Engineer: The binder covers a stretch of helices and loops, plus a short strand, on a DinB-like domain-containing protein from Bacillales.

The target is: MKTTIFEELINIRAQTLGKLEGLTEELADRIPAGFRNNIRWHLGHIYFVTDYLALSQLNIPLHLPEGFTDRFVSGKSPLDTYPASLPNPTLPELKTLLTEQLDRIRKQYPMDRLNENVAAINTSTGLALVTPEQSLRYNLYHEGLHFGILSTYKRLLSQE

The starting 64-residue minibinder is: QDDLRKALKVKANGKTAVLLNQSKDDEPIDYTVLLQPKKGVAIAVNLKKMTRAEAIAETRRLLQ

Computed backbone of the complex, before any changes:
Amino acid sequence: MKTTIFEELINIRAQTLGKLEGLTEELADRIPAGFRNNIRWHLGHIYFVTDYLALSQLNIPLHLPEGFTDRFVSGKSPLDTYPASLPNPTLPELKTLLTEQLDRIRKQYPMDRLNENVAAINTSTGLALVTPEQSLRYNLYHEGLHFGILSTYKRLLSQE
Amino acid sequence: QDDLRKALKVKANGKTAVLLNQSKDDEPIDYTVLLQPKKGVAIAVNLKKMTRAEAIAETRRLLQ
Repeated sequence: MKTTIFEELINIRAQTLGKLEGLTEELADRIPAGFRNNIRWHLGHIYFVTDYLALSQLNIPLHLPEGFTDRFVSGKSPLDTYPASLPNPTLPELKTLLTEQLDRIRKQYPMDRLNENVAAINTSTGLALVTPEQSLRYNLYHEGLHFGILSTYKRLLSQE
Repeated sequence: QDDLRKALKVKANGKTAVLLNQSKDDEPIDYTVLLQPKKGVAIAVNLKKMTRAEAIAETRRLLQ
């Protein structure tokens, strides 16, 4: 059987990328009323978490542009203060990164290690991810969650 | 919000690393350290059975 988990990840990624349609830099930076982040943050967070969940447990280097670990890790937000010199990606940069990410990961992914026991990643939802397969599957859920948030943010911001 | 869930920045030797808390109930605290040995590249190192202070100290050692 061909790799179905990467096909699923690519499918949800296409949905995420679809939300960039008609998006401006200004809209991506707005924080909807009652929330603490913005569309730009969610796009960067999706990219960071995908590399982290797919590669870190396999000891494969992550491809994180400068500023990503400062801005887009859990517990950070656009409300935090960052040095003016710290890069913040544009929407075209995020589009390129998100478009290319899964092919880059797939090409180097050791499918024969998919069910190998690895050092746990403990999720905020209470799961211990102890195989690469579990972490890829959790990333499917995680991107789906952020796709839902992006859809909601675009709707809220369009009602102004 | 709980500070144990936040990513921590650790600096040493002009370098910065990010420390991710991997805590769960009834177990010793584990951490993942994200190091950037060169521009655009990050690697993950696991720190097992450490307090927050021990993990910070070991991260500084890794940045040497």

Analyst: The structures and the effects on binding are all computed predictions, not measurements. Each mutant is compared with the current lead, initially the starting design.

Engineer: What does K6R do in the binder's N-terminal loop?

Analyst: Predicted affinity is essentially unchanged, so the lead stays. Arginine rests against target Gly75 as lysine does, and both are long and positive. Binder Asp2 and Asp3 gain hydrogen bonds to the target, without evident benefit.

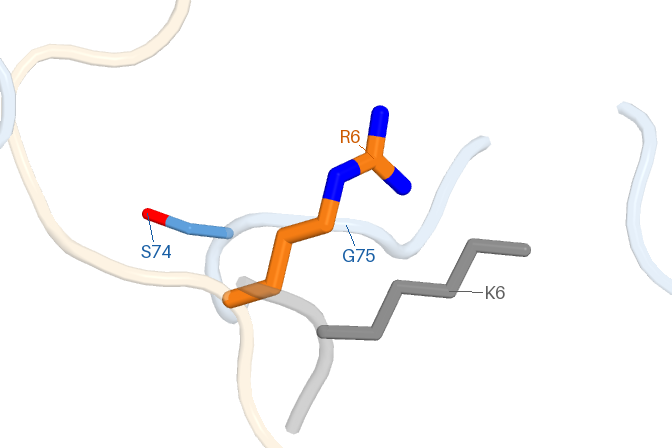
K6R beside target Ser74 and Gly75, with the old side chain gray, the new one orange and target residues blue. Only one of the repeated predictions is pictured each time, with dashes for its possible hydrogen bonds; the text follows the consensus of the predictions, so the two can differ.

Engineer: And K24R, in another binder loop?

Analyst: It scores level with the lead and is not kept. Lysine only grazes target Asn122, whereas arginine lies against Asn122 and Ala128. That extra contact apparently adds little.

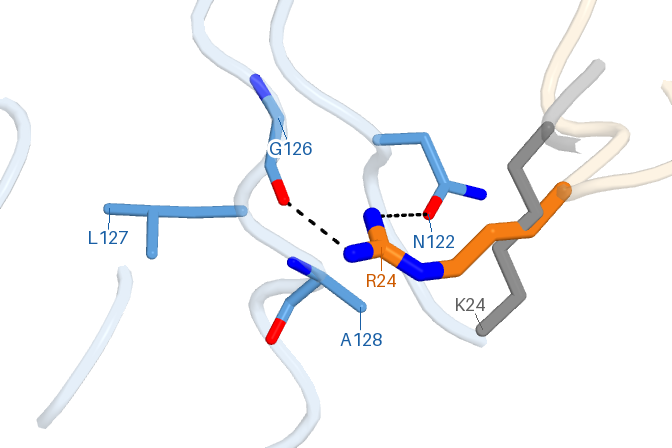
K24R near target Asn122, Gly126, Leu127 and Ala128.

Engineer: What about T32V with A44N, in the third and fourth strands?

Analyst: This mutant is predicted to bind more weakly and is dropped. In the lead, Thr32 brushes target Tyr52 and Ala44 sits against target Ser56. Asparagine may crowd that spot, but the mutant has no reliable pose, and either substitution could be responsible.

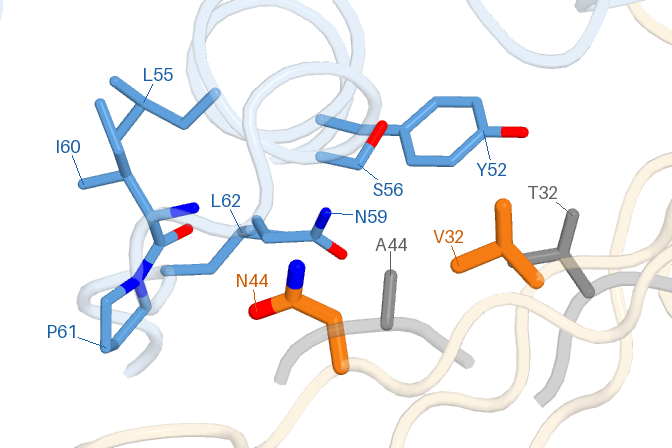
A44N and T32V near target Tyr52, Ser56 and Asn59.

Engineer: How does K6I with A44M fare?

Analyst: Predicted affinity falls, so the lead stands. Isoleucine puts a branched hydrocarbon in place of the lysine facing target Gly75, and methionine adds bulk by target Ser56. The pose is again uncertain. Both mutants that enlarge Ala44 suggest limited room there, though neither isolates it.

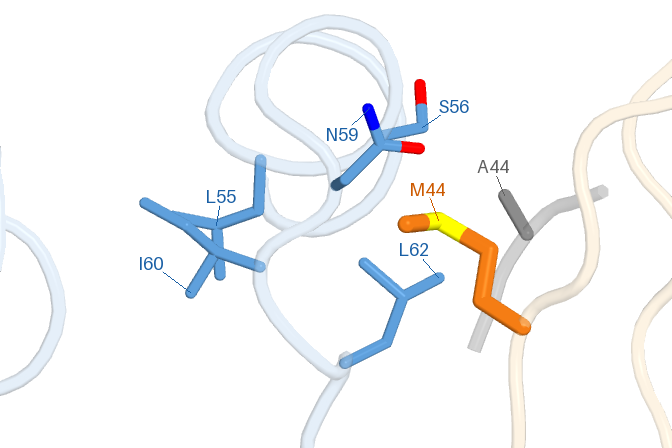
A44M near target Leu55, Ser56 and Asn59.

Engineer: Suppose K24H, T32V and G40V come together.

Analyst: Predicted affinity decreases sharply, and they are discarded. Lys24 and Thr32 have only glancing contacts, while the Gly40 backbone hydrogen-bonds to that of target Leu64. Valine branches close to the backbone and might strain this loop, but without a dependable pose the cause stays open.

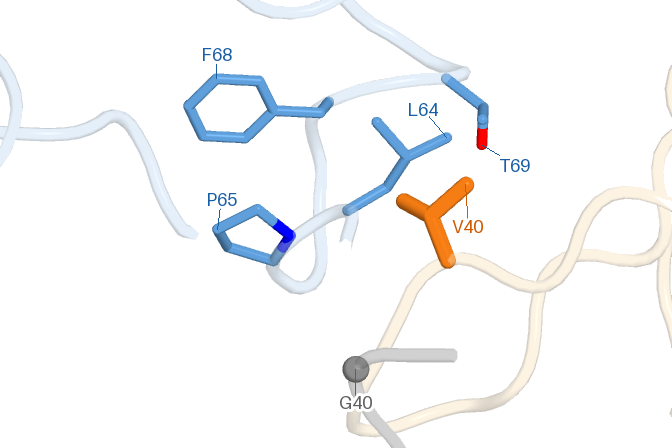
G40V overlaid on the earlier design's pose, near target Leu64 and Pro65.

Engineer: What happens with the loop substitutions Q22L, K39D and G40E?

Analyst: The mutant is predicted to bind more tightly and becomes the current lead. Glu40 keeps the backbone bond to target Leu64 and adds packing and a hydrogen bond with His63, so this position need not be glycine. Asp39 pairs its backbone with target Glu66, which lysine hardly reached.

Leu22 gives up glutamine's hydrogen bonds to target Tyr52 and Asn122, but binder Asn21 now bonds to Tyr52. Binder Leu4 and Leu20 gain contacts with target Thr123 and Phe48, respectively, while Leu34 leaves Tyr52. The credit cannot be divided among the substitutions.

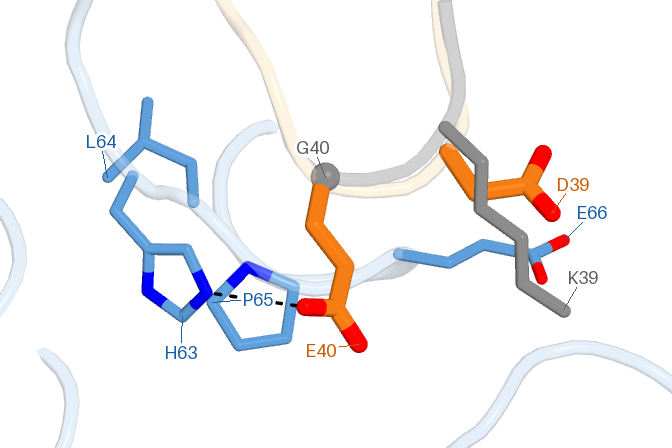
G40E and K39D beside target His63, Leu64, Pro65 and Glu66.

Engineer: How about R5K and K6R, in the N-terminal loop?

Analyst: Predicted affinity rises, and both are carried forward. In the preceding lead, both positions only skim the target. Now Lys5 settles against target Ser124 and Arg6 against Gly75, although binder Asn46 loses a hydrogen bond to target Ser56. Swapping the residues preserves charge, so better fit is the likelier explanation.

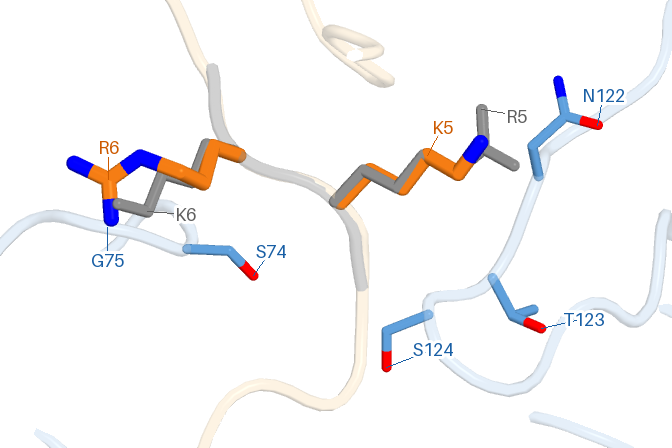
R5K and K6R near target Ser74, Gly75, Thr123 and Ser124.

Engineer: What do L22V, D39K and E40M do?

Analyst: Together they score above the current lead and replace it. Modelled in that lead, Asp39 sits near the like charge of target Glu66; lysine removes this repulsion and pairs with the Glu66 backbone. Met40 retains the Leu64 backbone bond and lies across target His63 and Pro65, rings that suit a flexible, nonpolar chain. Position 22 still has no lasting contact, so the gain plausibly comes from the other loop.

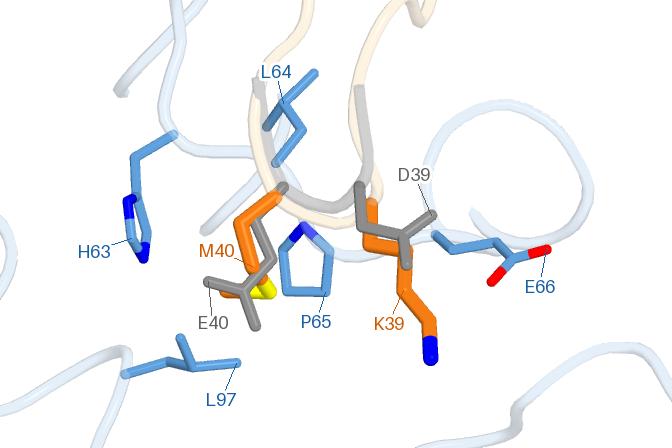
E40M and D39K near target His63, Leu64, Pro65 and Glu66.

Engineer: And L20R in the second strand, with D30P in a loop?

Analyst: This mutant is predicted to bind far more weakly, gives no trustworthy pose and is dropped. Leu20 normally meets target Phe48 and Tyr52, an aromatic patch where a charge may be costly. Asp30 lies against target Ala119 and Ala120 and hydrogen-bonds to Ala120 and Asn122. Proline lacks both its carboxylate and its backbone NH, so either substitution could hurt.

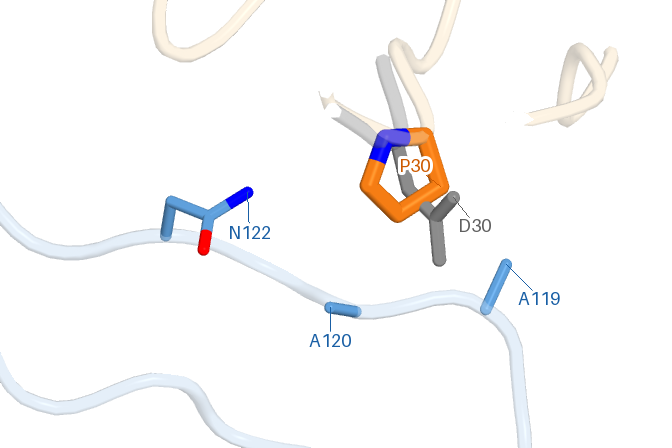
D30P overlaid on the earlier design's pose, near target Ala119, Ala120 and Asn122.

Engineer: What about D30Q, Q36N and M40L?

Analyst: They score far below the current lead, which stays. Glutamine lengthens and neutralizes the side chain that bonds to target Ala120. Asparagine shortens the one reaching the target Leu64 backbone, and leucine introduces branching over His63 and Pro65. Hydrogen bonds depend on exact reach, but no convincing pose emerges to show which change matters.

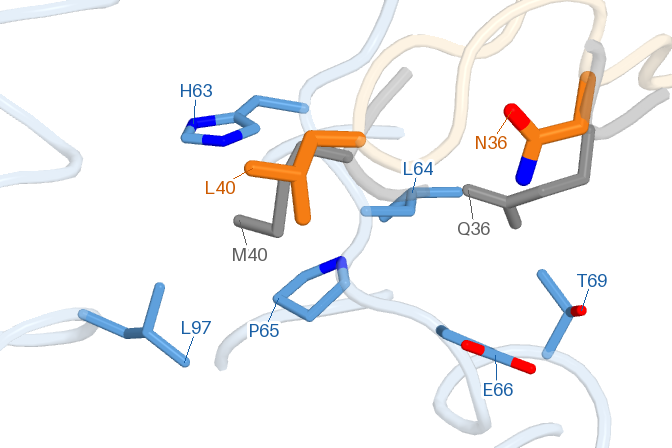
M40L and Q36N near target His63, Leu64 and Pro65.

Engineer: How does L4A with T32I turn out?

Analyst: Predicted affinity falls steeply, so neither is kept. Leu4 contacts target Val49 and Thr123, and alanine would probably leave a gap. Thr32 now rests on target Tyr52, and isoleucine trades its hydroxyl for nonpolar bulk. The mutant's placement is unreliable, so both remain suspects.

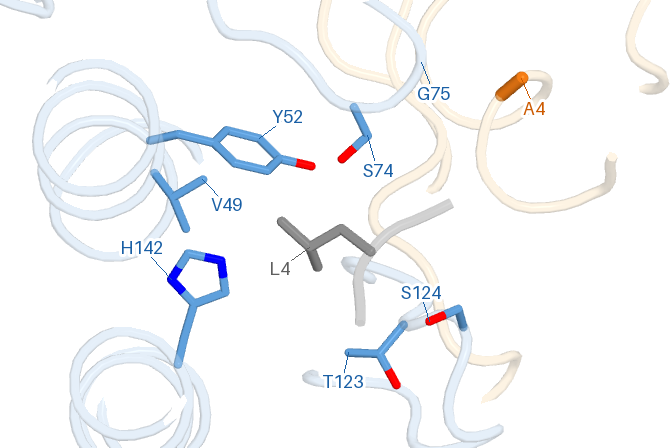
L4A overlaid on the earlier design's pose, near target Val49, Tyr52 and Thr123.

Engineer: What does N46D do alone, in the fourth strand?

Analyst: It is predicted to be very harmful, and asparagine stays. Asn46 lies against target Ala119, which aspartate scarcely reaches. Binder Asp30 also loses Ala119, Asn21 loses its bond to Tyr52 and Lys5 leaves Thr123, despite new backbone bonds at the N-terminus. The shapes are similar, so the added charge may be responsible, perhaps by repelling Asp30. The contacts do not establish that.

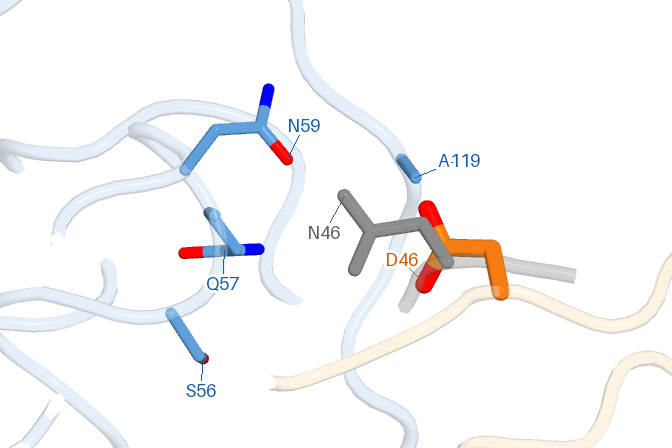
N46D near target Ser56, Gln57, Asn59 and Ala119.

Engineer: And A7M in the N-terminal loop, with V18W in the second strand?

Analyst: The pair is predicted to be about neutral and is not adopted. Trp18 keeps valine's contact with target Thr69 and adds packing and a hydrogen bond with Asp70. Met7 still touches target Val73 but loses the backbone bond to Ser74, and binder Leu20 slips off Phe48. The gains and losses may cancel.

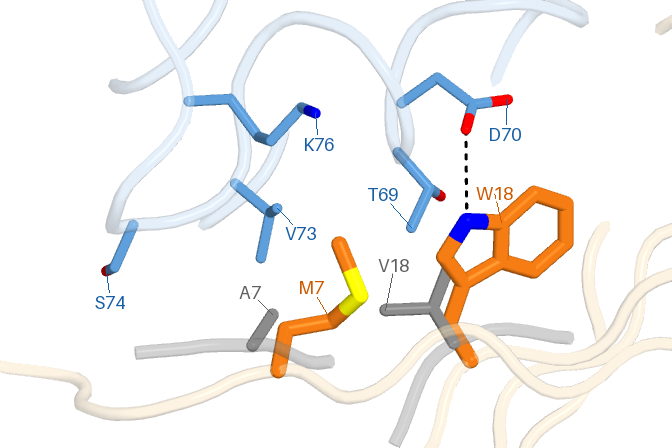
A7M and V18W near target Thr69, Asp70, Val73 and Ser74.

Engineer: What about D3L, near the binder's N-terminus?

Analyst: Predicted affinity increases, making this the current lead. Asp3 holds a charge against target Tyr138, Tyr141 and Leu145. Leucine keeps those contacts and the backbone bonds to Ser124 and Tyr138, and also reaches His142. Elsewhere, binder Ile29 meets target Asn122 as Asp30 loses its bond there. This lone substitution suggests that the largely aromatic patch prefers a hydrophobic partner.

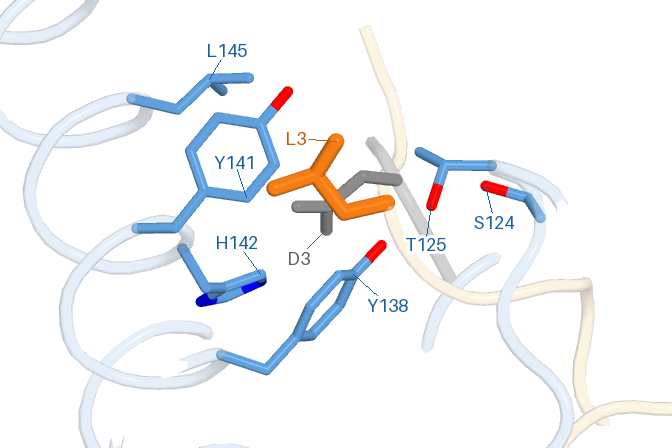
D3L among target Ser124, Tyr138, Tyr141, His142 and Leu145.

Engineer: How do L4F and R6K compare?

Analyst: They score about the same as the current lead, which is retained. Phenylalanine keeps leucine's contacts with target Val49 and Tyr52 and extends to Leu53, Ile121, Tyr138 and His142. Lys6 meets target Gly75 as arginine does. Binder Lys5 and Ile29 lose contact with Thr123 and Asn122, respectively, which may offset the fuller packing.

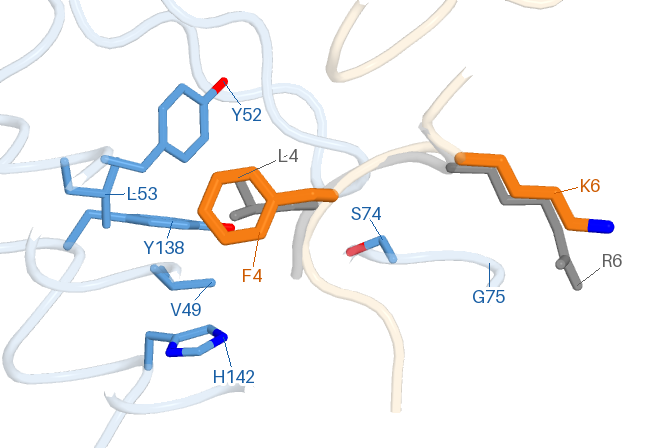
L4F and R6K near target Val49, Tyr52, Leu53, Gly75 and Tyr138.

Engineer: And V18S, in the second strand?

Analyst: The mutant is predicted to bind much more weakly and is set aside. Valine leans on target Thr69, while the smaller, polar serine hardly meets it. Binder Leu20 loses Phe48, Lys5 loses Thr123 and Leu3 loses its bond to Tyr138, although Lys9 gains packing against Asp70. Since tryptophan is tolerated alongside A7M, this position seems to need nonpolar bulk. Serine may also support the strand less well.

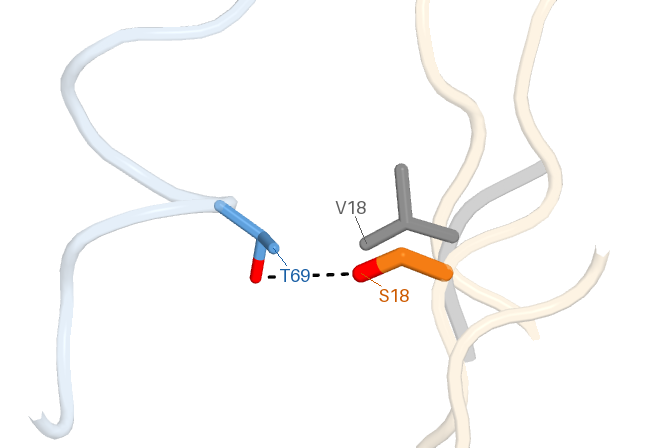
V18S beside target Thr69.

Engineer: Which design comes out best overall?

Analyst: The one carrying D3L, R5K, K6R, Q22V and G40M, with Lys39 restored. It is predicted to bind far more tightly than the start, with a confidently modelled interface.

Its sequence is: QDLLKRALKVKANGKTAVLLNVSKDDEPIDYTVLLQPKKMVAIAVNLKKMTRAEAIAETRRLLQ

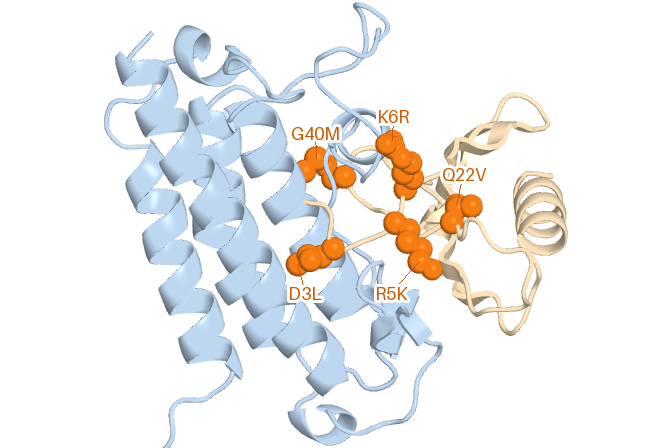
The whole final complex, with the target pale blue, the binder pale orange and side chains that differ from the start as orange spheres.

Engineer: What does this target want from a binder?

Analyst: The predictions favor hydrophobic side chains on its nonpolar patches: binder Leu3 against Tyr138, Tyr141, His142 and Leu145, Leu4 against Val49 and Tyr52, Val18 against Thr69, and Leu20 and Leu34 against Phe48. They also favor backbone pairing, with binder Lys39, Met40 and Ala42 along target Glu66, Leu64 and Leu62, and Met40 covering His63 and Pro65. Binder Lys5 and Arg6 fit by target Ser124 and Gly75, Lys9 forms a salt bridge with Asp70, and neutral Asn46 suits Ala119.

The clearest things to avoid, each shown by a single substitution, are aspartate at binder position 3 or 46 and serine at 18. Combined substitutions argue more tentatively against enlarging Ala44, shrinking Leu4, putting a charge at position 20, placing an acid beside target Glu66, or replacing Asp30, Thr32 or Gln36. Extra contacts from a larger side chain do not by themselves raise predicted affinity, so the favored designs fill the nonpolar patches while preserving the contacts around them.